The target was thiol reductase thioredoxin from Bacillales.

Target sequence: MISITTLEQFEEAIRQDKPALVKFQAGWCPDCTRLDMFIGPIQEQFDGYTWYDIDRDVLPEVAEAYDVRGIPSLLVFKDGEKTAHLHSAHAKTPDQVTEFLTSLER

Starting nanobody (VHH), numbered sequentially along the chain: EVQLVESGGGLVQPGGSLTLSCAASGFTVSDYTMAWYRQAPGKKRELVAGVFIDDFTFYMDSVKGRFTISRDNAKNSVYLQMNSLRAEDTAVYYCAAFDSRRDEEAYWGQGTLVTVSS

Backbone model:
């Protein structure tokens, strides 16, 4: 995953032609640590996205702007617009993340 | 009322061992993700170890193989067994509880000091 640490990096990431998948997380978050342990194969399976990582405590203004209340959260952007949002309550297991990403393929 | 009370901290020599305890009240530990954190002077609080409601455990790399987290549902408590202690393990250790089904803040204990010194 590509780390985003500035607002400019975020704005550039979500405007790329390839859809951006943005994971909001924090190093202190146990559920985020667990997600990191299982996300690798899922990231390889869903390689139609560029995968980005944001520390919510580094860019709280972005998290607030896109209604990221809990972590981990996975947000999908196309052409600068949020098109999907997996809230943290539903981002706890490999199956939950996989079902979410599969649903976006129609 | 939710409460987490840490105990078992103290002064120990390098290579020594300590067992930290976290007694919970106001909720059932088996319904929460339970985790230990530590904060050394002048540093950010960092995640050390955790146990999920399905008993999956994890550890930060620097403590893996030396620390063991466990949960005792009968005593509504969580433990951190710390072995092969090093000077860099010196910190205030905190217990925390996270509701695995909701977007919400953790509950925190007040901390217990561990000092590893010759």
């Amino acid at each position: 995953m590509i780390s985003i640490t500035t607002l400019e990096q975020f704005e550039e990431a979500i405007r790329q032609d390839k859809p951006a998948l943005v994971k909001f997380q924090a190093g202190w978050c146990p559920d985020c640590t667990r997600l990191d342990m299982f996300i690798g194969p899922i990231q390889e399976q869903f390689d139609g996205y560029t995968w980005y990582d944001i520390d919510r405590d580094v860019l709280p203004e972005v998290a607030e702007a896109y209604d990221v209340r809990g972590i981990p959260s996975l947000l999908v952007f196309k052409d600068g617009e949020k098109t999907a949002h997996l809230h943290s309550a539903h981002a706890k297991t490999p199956d939950q993340v996989t079902e979410f990403l599969t649903s976006l393929e129609r | 009322e939710v409460q987490l009370v840490e105990s078992g901290g103290g002064l120990v020599q390098p290579g020594g061992s300590l067992t930290l305890s976290c007694a919970a009240s106001g909720f059932t530990v088996s319904d929460y993700t339970m985790a230990w954190y530590r904060q050394a002077p002048g540093k950010k609080r960092e995640l050390v170890a955790g146990v999920f409601i399905d008993d999956f455990t994890f550890y930060m790399d620097s403590v893996k193989g030396r620390f063991t987290i466990s949960r005792d549902n009968a005593k509504n408590s969580v433990y951190l067994q710390m072995n092969s202690l090093r000077a860099e393990d010196t910190a205030v250790y905190y217990c925390a509880a996270f509701d695995s089904r909701r977007d919400e803040e953790a509950y925190w204990g007040q901390g217990t000091l561990v000092t590893v010194s010759s």

All structures and binding effects described here were predicted by computation, not measured in experiments.

## Round 1: Asp54 to Phe

The first swap changed Asp54, in the binder's CDR2 loop, to Phe. The aspartate had formed a salt bridge with target Arg34. The swap was predicted to weaken binding relative to the parent, meaning the best design so far, here the starting nanobody.

The variant could not be placed on the target with confidence. Phenylalanine has no charge to pair with arginine, so losing the salt bridge was the likely cause. The parent was kept.

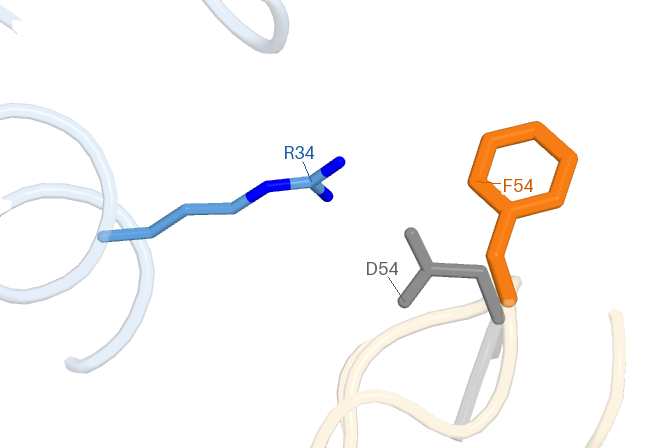
Binder Asp54 to Phe beside target Arg34, with the old side chain in gray, the new one in orange and the target residue in blue. Throughout, dashed lines are the polar contacts of just the one model drawn; some don't hold up in repeat predictions, and the text doesn't count them.

## Round 2: Phe56 to Trp

Binder Phe56, also in CDR2, lay against Arg34 and Met37 on a target helix. With Trp in its place, the design was predicted to be on par with the parent.

Tryptophan touched the same residues, suggesting that the site had room for a larger ring but gained nothing from it. The swap was not carried forward.

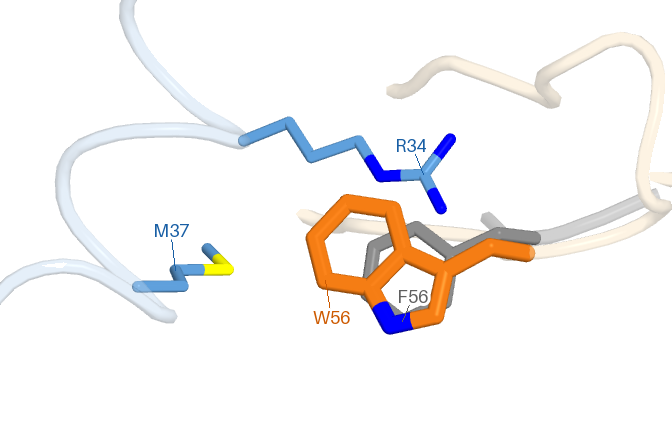
Binder Phe56 to Trp, with target Arg34 and Met37.

## Round 3: Asp103 to Arg

In the binder's CDR3, Asp103 touched target Gly70 and hydrogen-bonded to target Ser88 and the backbone of Ala89. Under Asp103 to Arg, modelled binding was worse.

No reliable pose emerged. Aspartate is a short hydrogen-bond acceptor, whereas arginine is a long, positively charged donor that probably could not serve the same partners. Asp103 stayed.

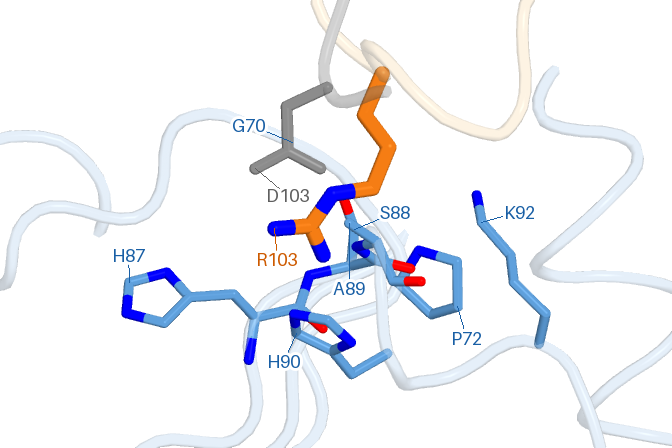
Binder Asp103 to Arg, laid onto the parent's pose, near target residues including Gly70, Ser88, Ala89 and Lys92.

## Round 4: Asp54 to Lys

Binder Asp54, the salt-bridge partner of target Arg34, was changed to Lys. Predicted binding by this variant trailed that of the parent, and it was dropped.

Its position on the target was uncertain. Reversing the charge would remove the attraction to Arg34 and could add repulsion between the positive side chains.

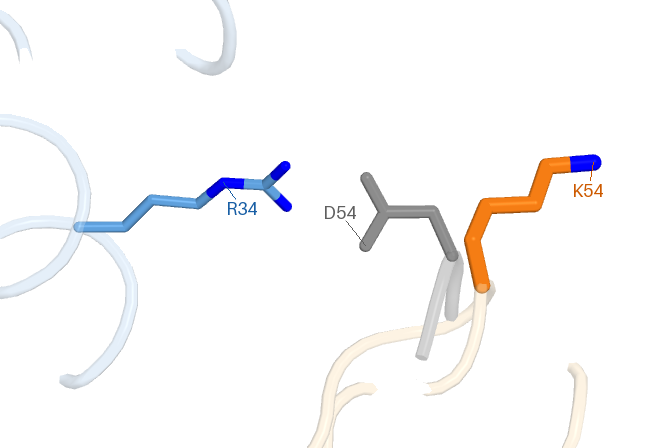
Binder Asp54 to Lys, laid onto the parent's pose, with target Arg34.

## Round 5: Asp54 to Tyr

Asp54 to Tyr exchanged the binder carboxylate facing target Arg34 for a phenol ring. The swap weakened computed binding and was set aside.

The prediction gave no dependable contacts. Tyrosine can stack against arginine or hydrogen-bond to it, but apparently neither option made up for the charge pair.

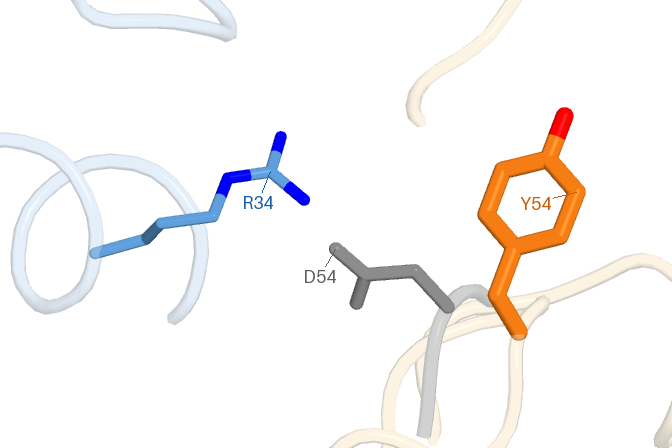
Binder Asp54 to Tyr, next to target Arg34.

## Round 6: Phe52 to Met

Phe52 in the binder's CDR2 rested on target Pro30, Asp31 and Arg34. Changing it to Met gave a design expected to bind about as well as the parent.

Methionine kept the contacts with Pro30 and Arg34, though not with Asp31. A long, flexible, nonpolar side chain thus seemed able to do most of the ring's work. With no clear gain, Phe52 was retained.

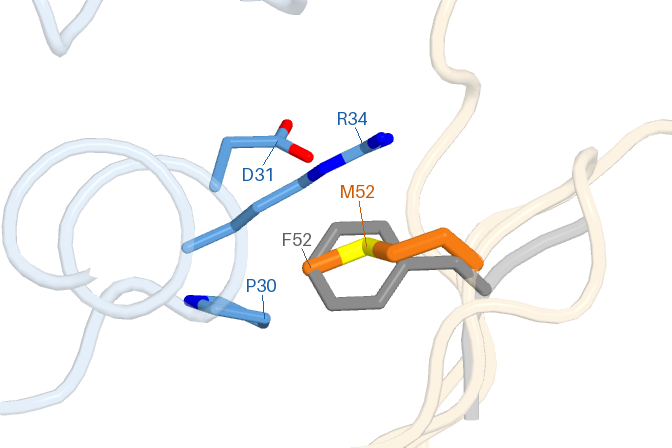
Binder Phe52 to Met, with target Pro30, Asp31 and Arg34.

## Round 7: Asp54 to Ala

Asp54 to Ala trimmed the binder's partner for target Arg34 to a methyl group. Under this swap, predicted binding was worse, and the parent stood.

The complex had no well-defined arrangement. Alanine is informative because it adds neither bulk nor positive charge, so the result pointed to the loss of the aspartate itself as the problem.

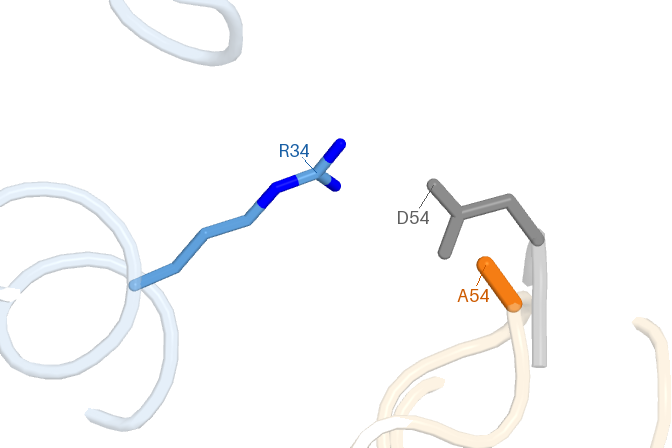
Binder Asp54 to Ala, beside target Arg34.

## Round 8: Ala35 to Phe

Binder Ala35, in CDR1, only grazed target Pro30 before it was replaced with Phe. Modelled binding by the variant fell short of the parent's, so Ala35 remained.

No trustworthy pose was found. A light contact does not always mean spare room, and the large ring may have crowded Pro30 or neighbouring binder side chains.

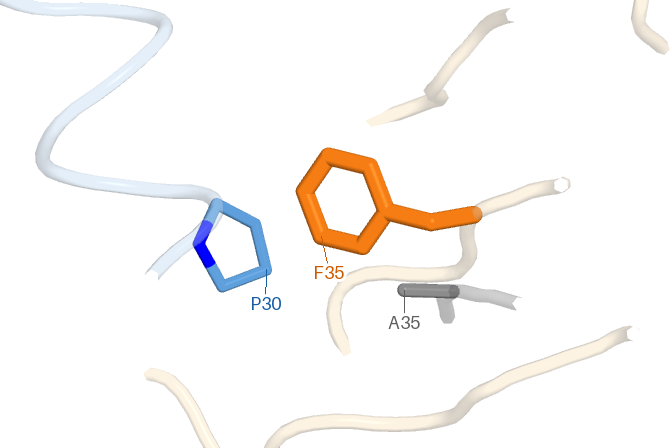
Binder Ala35 to Phe, with target Pro30.

## Round 9: Asp54 to Ile

Asp54 to Ile put a branched hydrocarbon where the binder had paired with target Arg34. This was predicted to weaken binding and was not kept.

How the variant would sit remained unclear. Isoleucine offers neither a charge nor a side-chain hydrogen bond, which probably left the tip of the arginine without a partner.

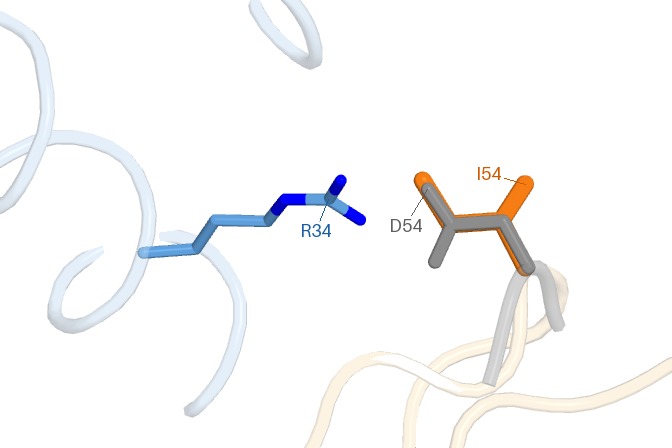
Binder Asp54 to Ile, laid onto the parent's pose, beside target Arg34.

## Round 10: Asp54 to Gln

Binder Asp54, with its salt bridge to target Arg34, was swapped for the polar but neutral Gln. By prediction, this was likely a poorer binder than the parent.

The variant lacked a convincing pose. Glutamine can accept a hydrogen bond from arginine, so polarity alone seemed insufficient: the negative charge, perhaps along with aspartate's short reach, appeared to matter. Asp54 stayed.

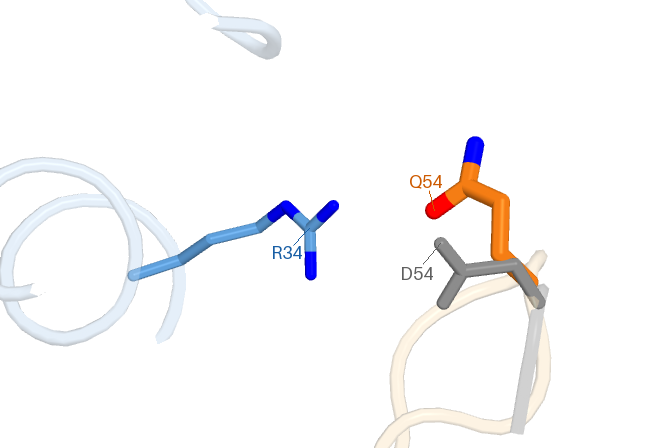
Binder Asp54 to Gln, with target Arg34.

## Round 11: Phe98 to Tyr

Phe98 in the binder's CDR3 sat against target Trp28 and Pro30. Under Phe98 to Tyr, computed binding was better, and the variant became the parent.

Tyrosine still lay on Pro30 but no longer on Trp28, so the contacts alone did not explain the gain. The swap preserved the ring while adding a hydroxyl, which may have suited polar surroundings.

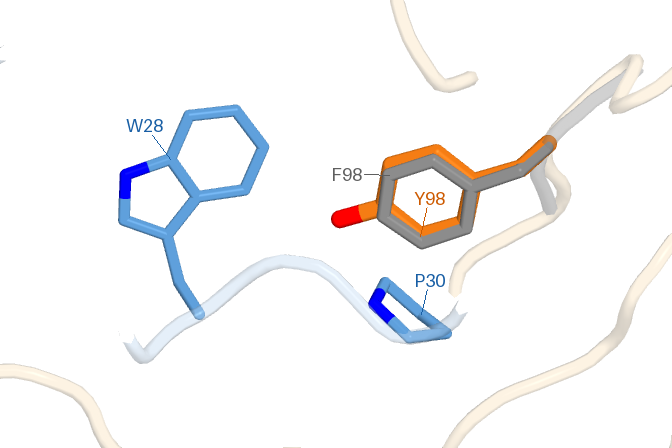
Binder Phe98 to Tyr, with target Trp28 and Pro30.

## Round 12: Tyr98 to Ala

The binder's new Tyr98, which covered target Pro30, was cut back to Ala. Predicted binding by this variant lagged behind that of the parent.

It could not be positioned reliably. Aromatic rings make good partners for the face of a proline, and a methyl group was probably too small to fill the same space. Tyr98 was kept.

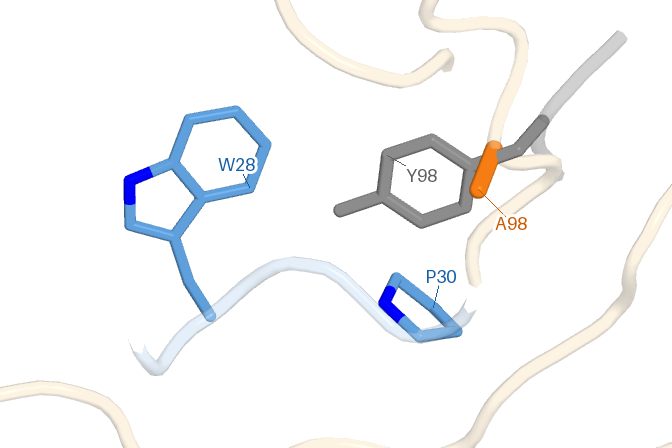
Binder Tyr98 to Ala, near target Trp28 and Pro30.

## Round 13: Phe56 to Leu

Binder Phe56, in contact with target Arg34 and Met37, was changed to the smaller Leu. The swap strengthened predicted binding and joined Tyr98 in the parent.

Leucine touched only Met37. Elsewhere, binder Ser100 gained a hydrogen bond to target Asp31, while binder Asp103 came close to that same negative residue, a potentially unfavorable pairing. Binder Phe52 lost contact with Asp31, and binder Phe58 with Met37. The smaller hydrophobic side chain may have let the loops settle differently, with the new hydrogen bond helping to outweigh the costs.

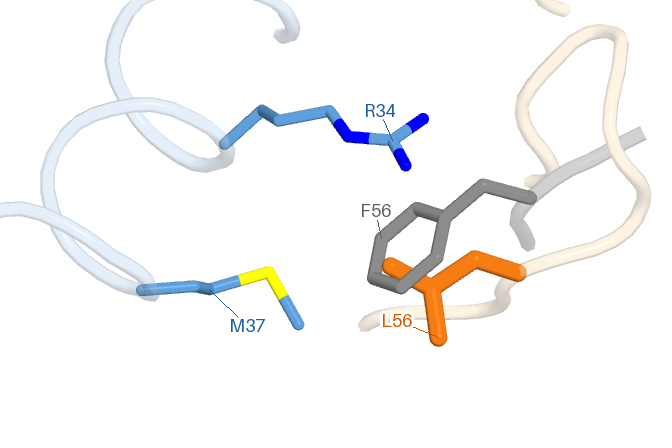
Binder Phe56 to Leu, with target Arg34 and Met37.

## Round 14: Glu105 to Ile

Glu105 in the binder's CDR3 made only glancing contact with target Trp28. With Ile there, the design was predicted to bind better than the parent, and it took over that role.

Isoleucine had no consistent contact with the target. However, binder Tyr98 now touched target Asp31 and hydrogen-bonded to it, while binder Leu47 lost contact with target Pro30. The benefit was probably indirect: removing a charge or adding a branched side chain may have shifted CDR3 and positioned the tyrosine better.

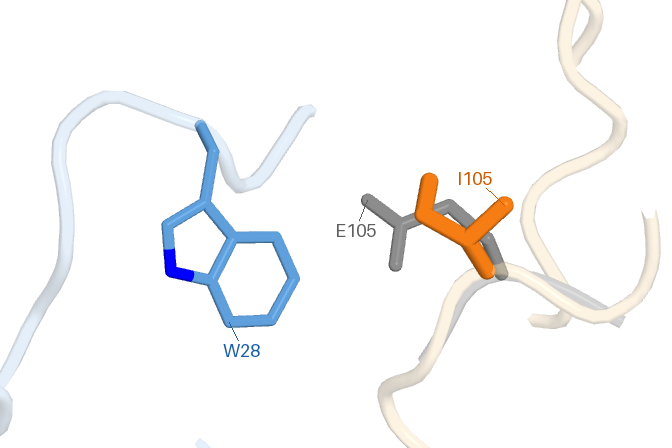
Binder Glu105 to Ile, with target Trp28.

## Round 15: Phe52 to Val

In the current parent, binder Phe52 spanned target Pro30 and Arg34. Under Phe52 to Val, modelled binding was far worse, and the swap was discarded.

Valine merely brushed Arg34. Binder Leu47 moved from target Trp28 to target Pro30 and Thr33, binder Phe58 replaced Leu56 against target Met37, and binder Tyr98 lost its hydrogen bond to target Asp31. Although hydrophobic, valine was apparently too short, and the gap seemed to unsettle the surrounding interface.

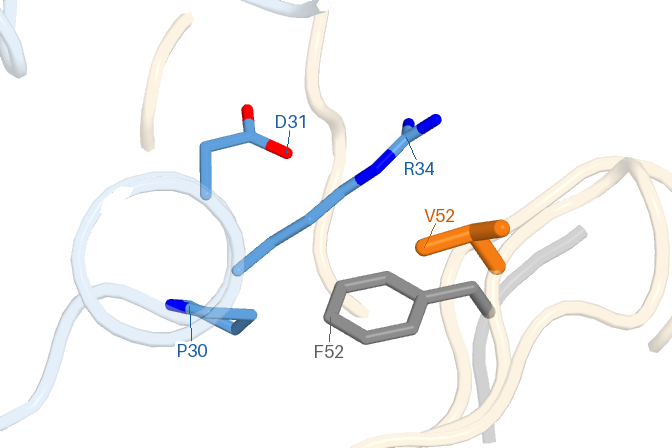
Binder Phe52 to Val, with target Pro30, Asp31 and Arg34.

## Round 16: Tyr98 to Ile

Binder Tyr98, which lay against target Pro30 and Asp31 and hydrogen-bonded to the latter, was changed to Ile. Computed binding by the variant fell far behind that of the parent, which was retained.

Isoleucine kept only the Pro30 contact, and binder Leu47 also came to touch that proline. Nonpolar contact alone probably could not replace both the flat ring and the hydroxyl that reached Asp31.

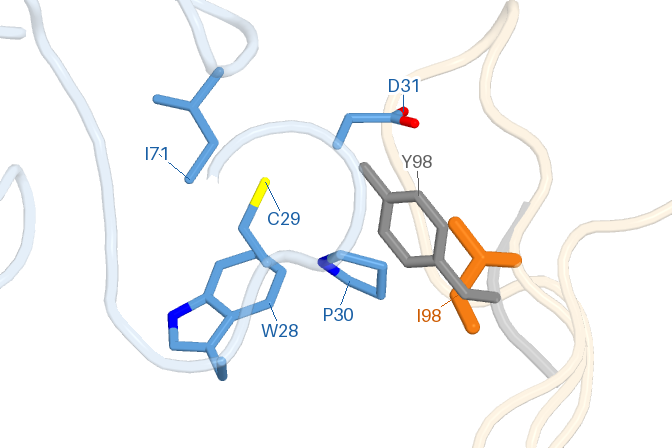
Binder Tyr98 to Ile, with target Trp28, Cys29, Pro30, Asp31 and Ile71.

## Round 17: Phe52 to Gln

Phe52 to Gln put a polar amide where the binder's ring had met target Pro30 and Arg34. The swap greatly weakened predicted binding and was not adopted.

Glutamine touched Arg34, as binder Leu56 now did too, but it missed Pro30. Similarly sized methionine had been tolerated, albeit in an earlier parent, which suggested that covering Pro30 took nonpolar character as well as length.

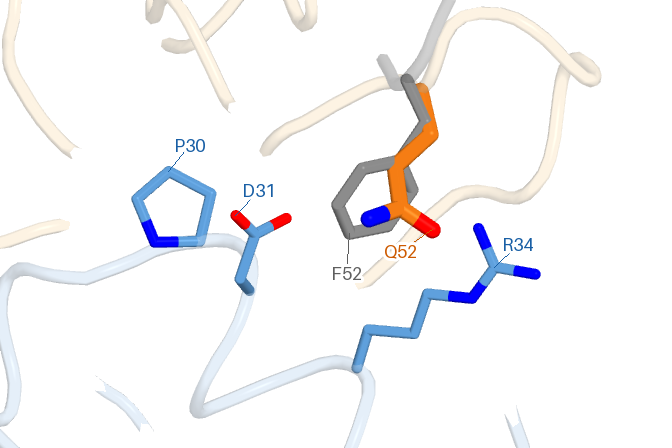
Binder Phe52 to Gln, beside target Pro30, Asp31 and Arg34.

## Round 18: Tyr98 to Lys

Binder Tyr98, with its ring on target Pro30 and its hydrogen bond to target Asp31, was swapped for Lys. The result was predicted to be a far poorer binder than the parent, so Tyr98 stayed.

The nanobody took a different pose, in which lysine hydrogen-bonded to target Thr33 and lay against target Thr33 and Met37. Despite their opposite charges, it did not pair with Asp31. The flexible, charged chain probably could not hold the original arrangement as the ring had.

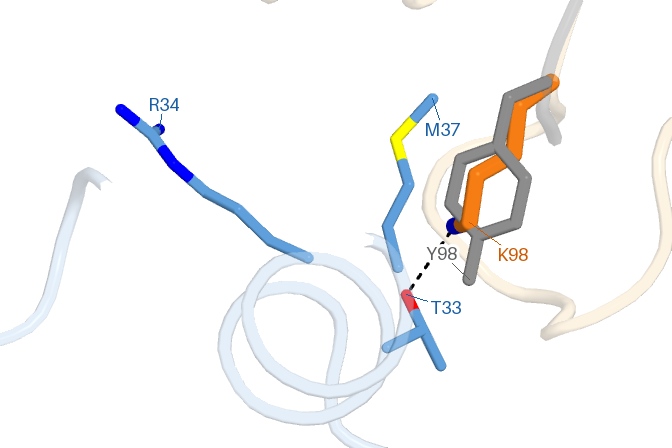
Binder Tyr98 to Lys, with the parent laid onto the new pose, near target Thr33, Arg34 and Met37.

## The best design and what the predictions favored

The best design came from round 14 and carried Phe56 to Leu, Phe98 to Tyr and Glu105 to Ile. It was predicted to bind far better than the starting nanobody, and its interface was modelled with confidence.

Final sequence: EVQLVESGGGLVQPGGSLTLSCAASGFTVSDYTMAWYRQAPGKKRELVAGVFIDDLTFYMDSVKGRFTISRDNAKNSVYLQMNSLRAEDTAVYYCAAYDSRRDEIAYWGQGTLVTVSS

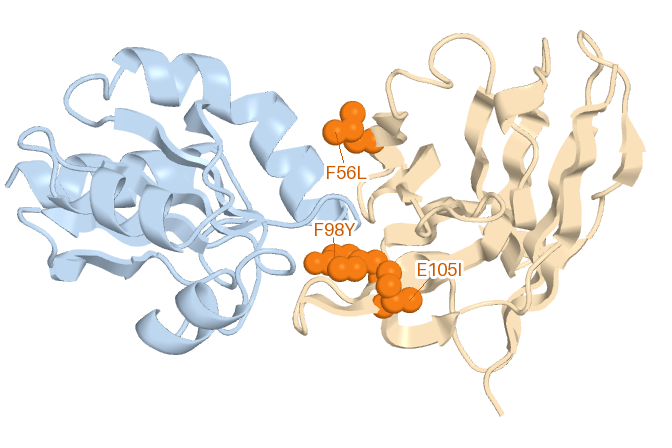
The whole final complex, with the target in pale blue, the binder in pale orange and the side chains that differ from the start as orange spheres.

The predictions favored a binder that covered target Pro30 with large side chains and supplied partners for the charged residues nearby. At binder position 98, that meant an aromatic ring, preferably Tyr, which could also hydrogen-bond to target Asp31 alongside binder Ser100. Binder position 52 called for a nonpolar side chain long enough to span target Pro30 and Arg34, such as Phe or, in the starting background, Met. At binder position 54, Asp paired with Arg34 and outranked every replacement tried.

Elsewhere in the binder, the predictions preferred Leu over Phe at 56, against target Met37, and Ile over Glu at 105, probably for an indirect reason. Binder Asp103 ended up touching target Gly70, hydrogen-bonding to target Ser88 and forming a salt bridge with target Lys92, which also bonded to the backbone of binder Ser100. Other supporting residues were never varied. In the binder's framework, Tyr37 and Leu47 lay against target Trp28, with Tyr37 hydrogen-bonding to its backbone. Binder Thr33 and Phe58 met target Pro30, and Phe58 also reached target Thr33.

The binder changes to avoid, by these predictions, were removing the negative charge at 54, reversing it at 103, adding a bulky ring at 35, putting a short or polar side chain at 52, and giving up the aromatic ring at 98.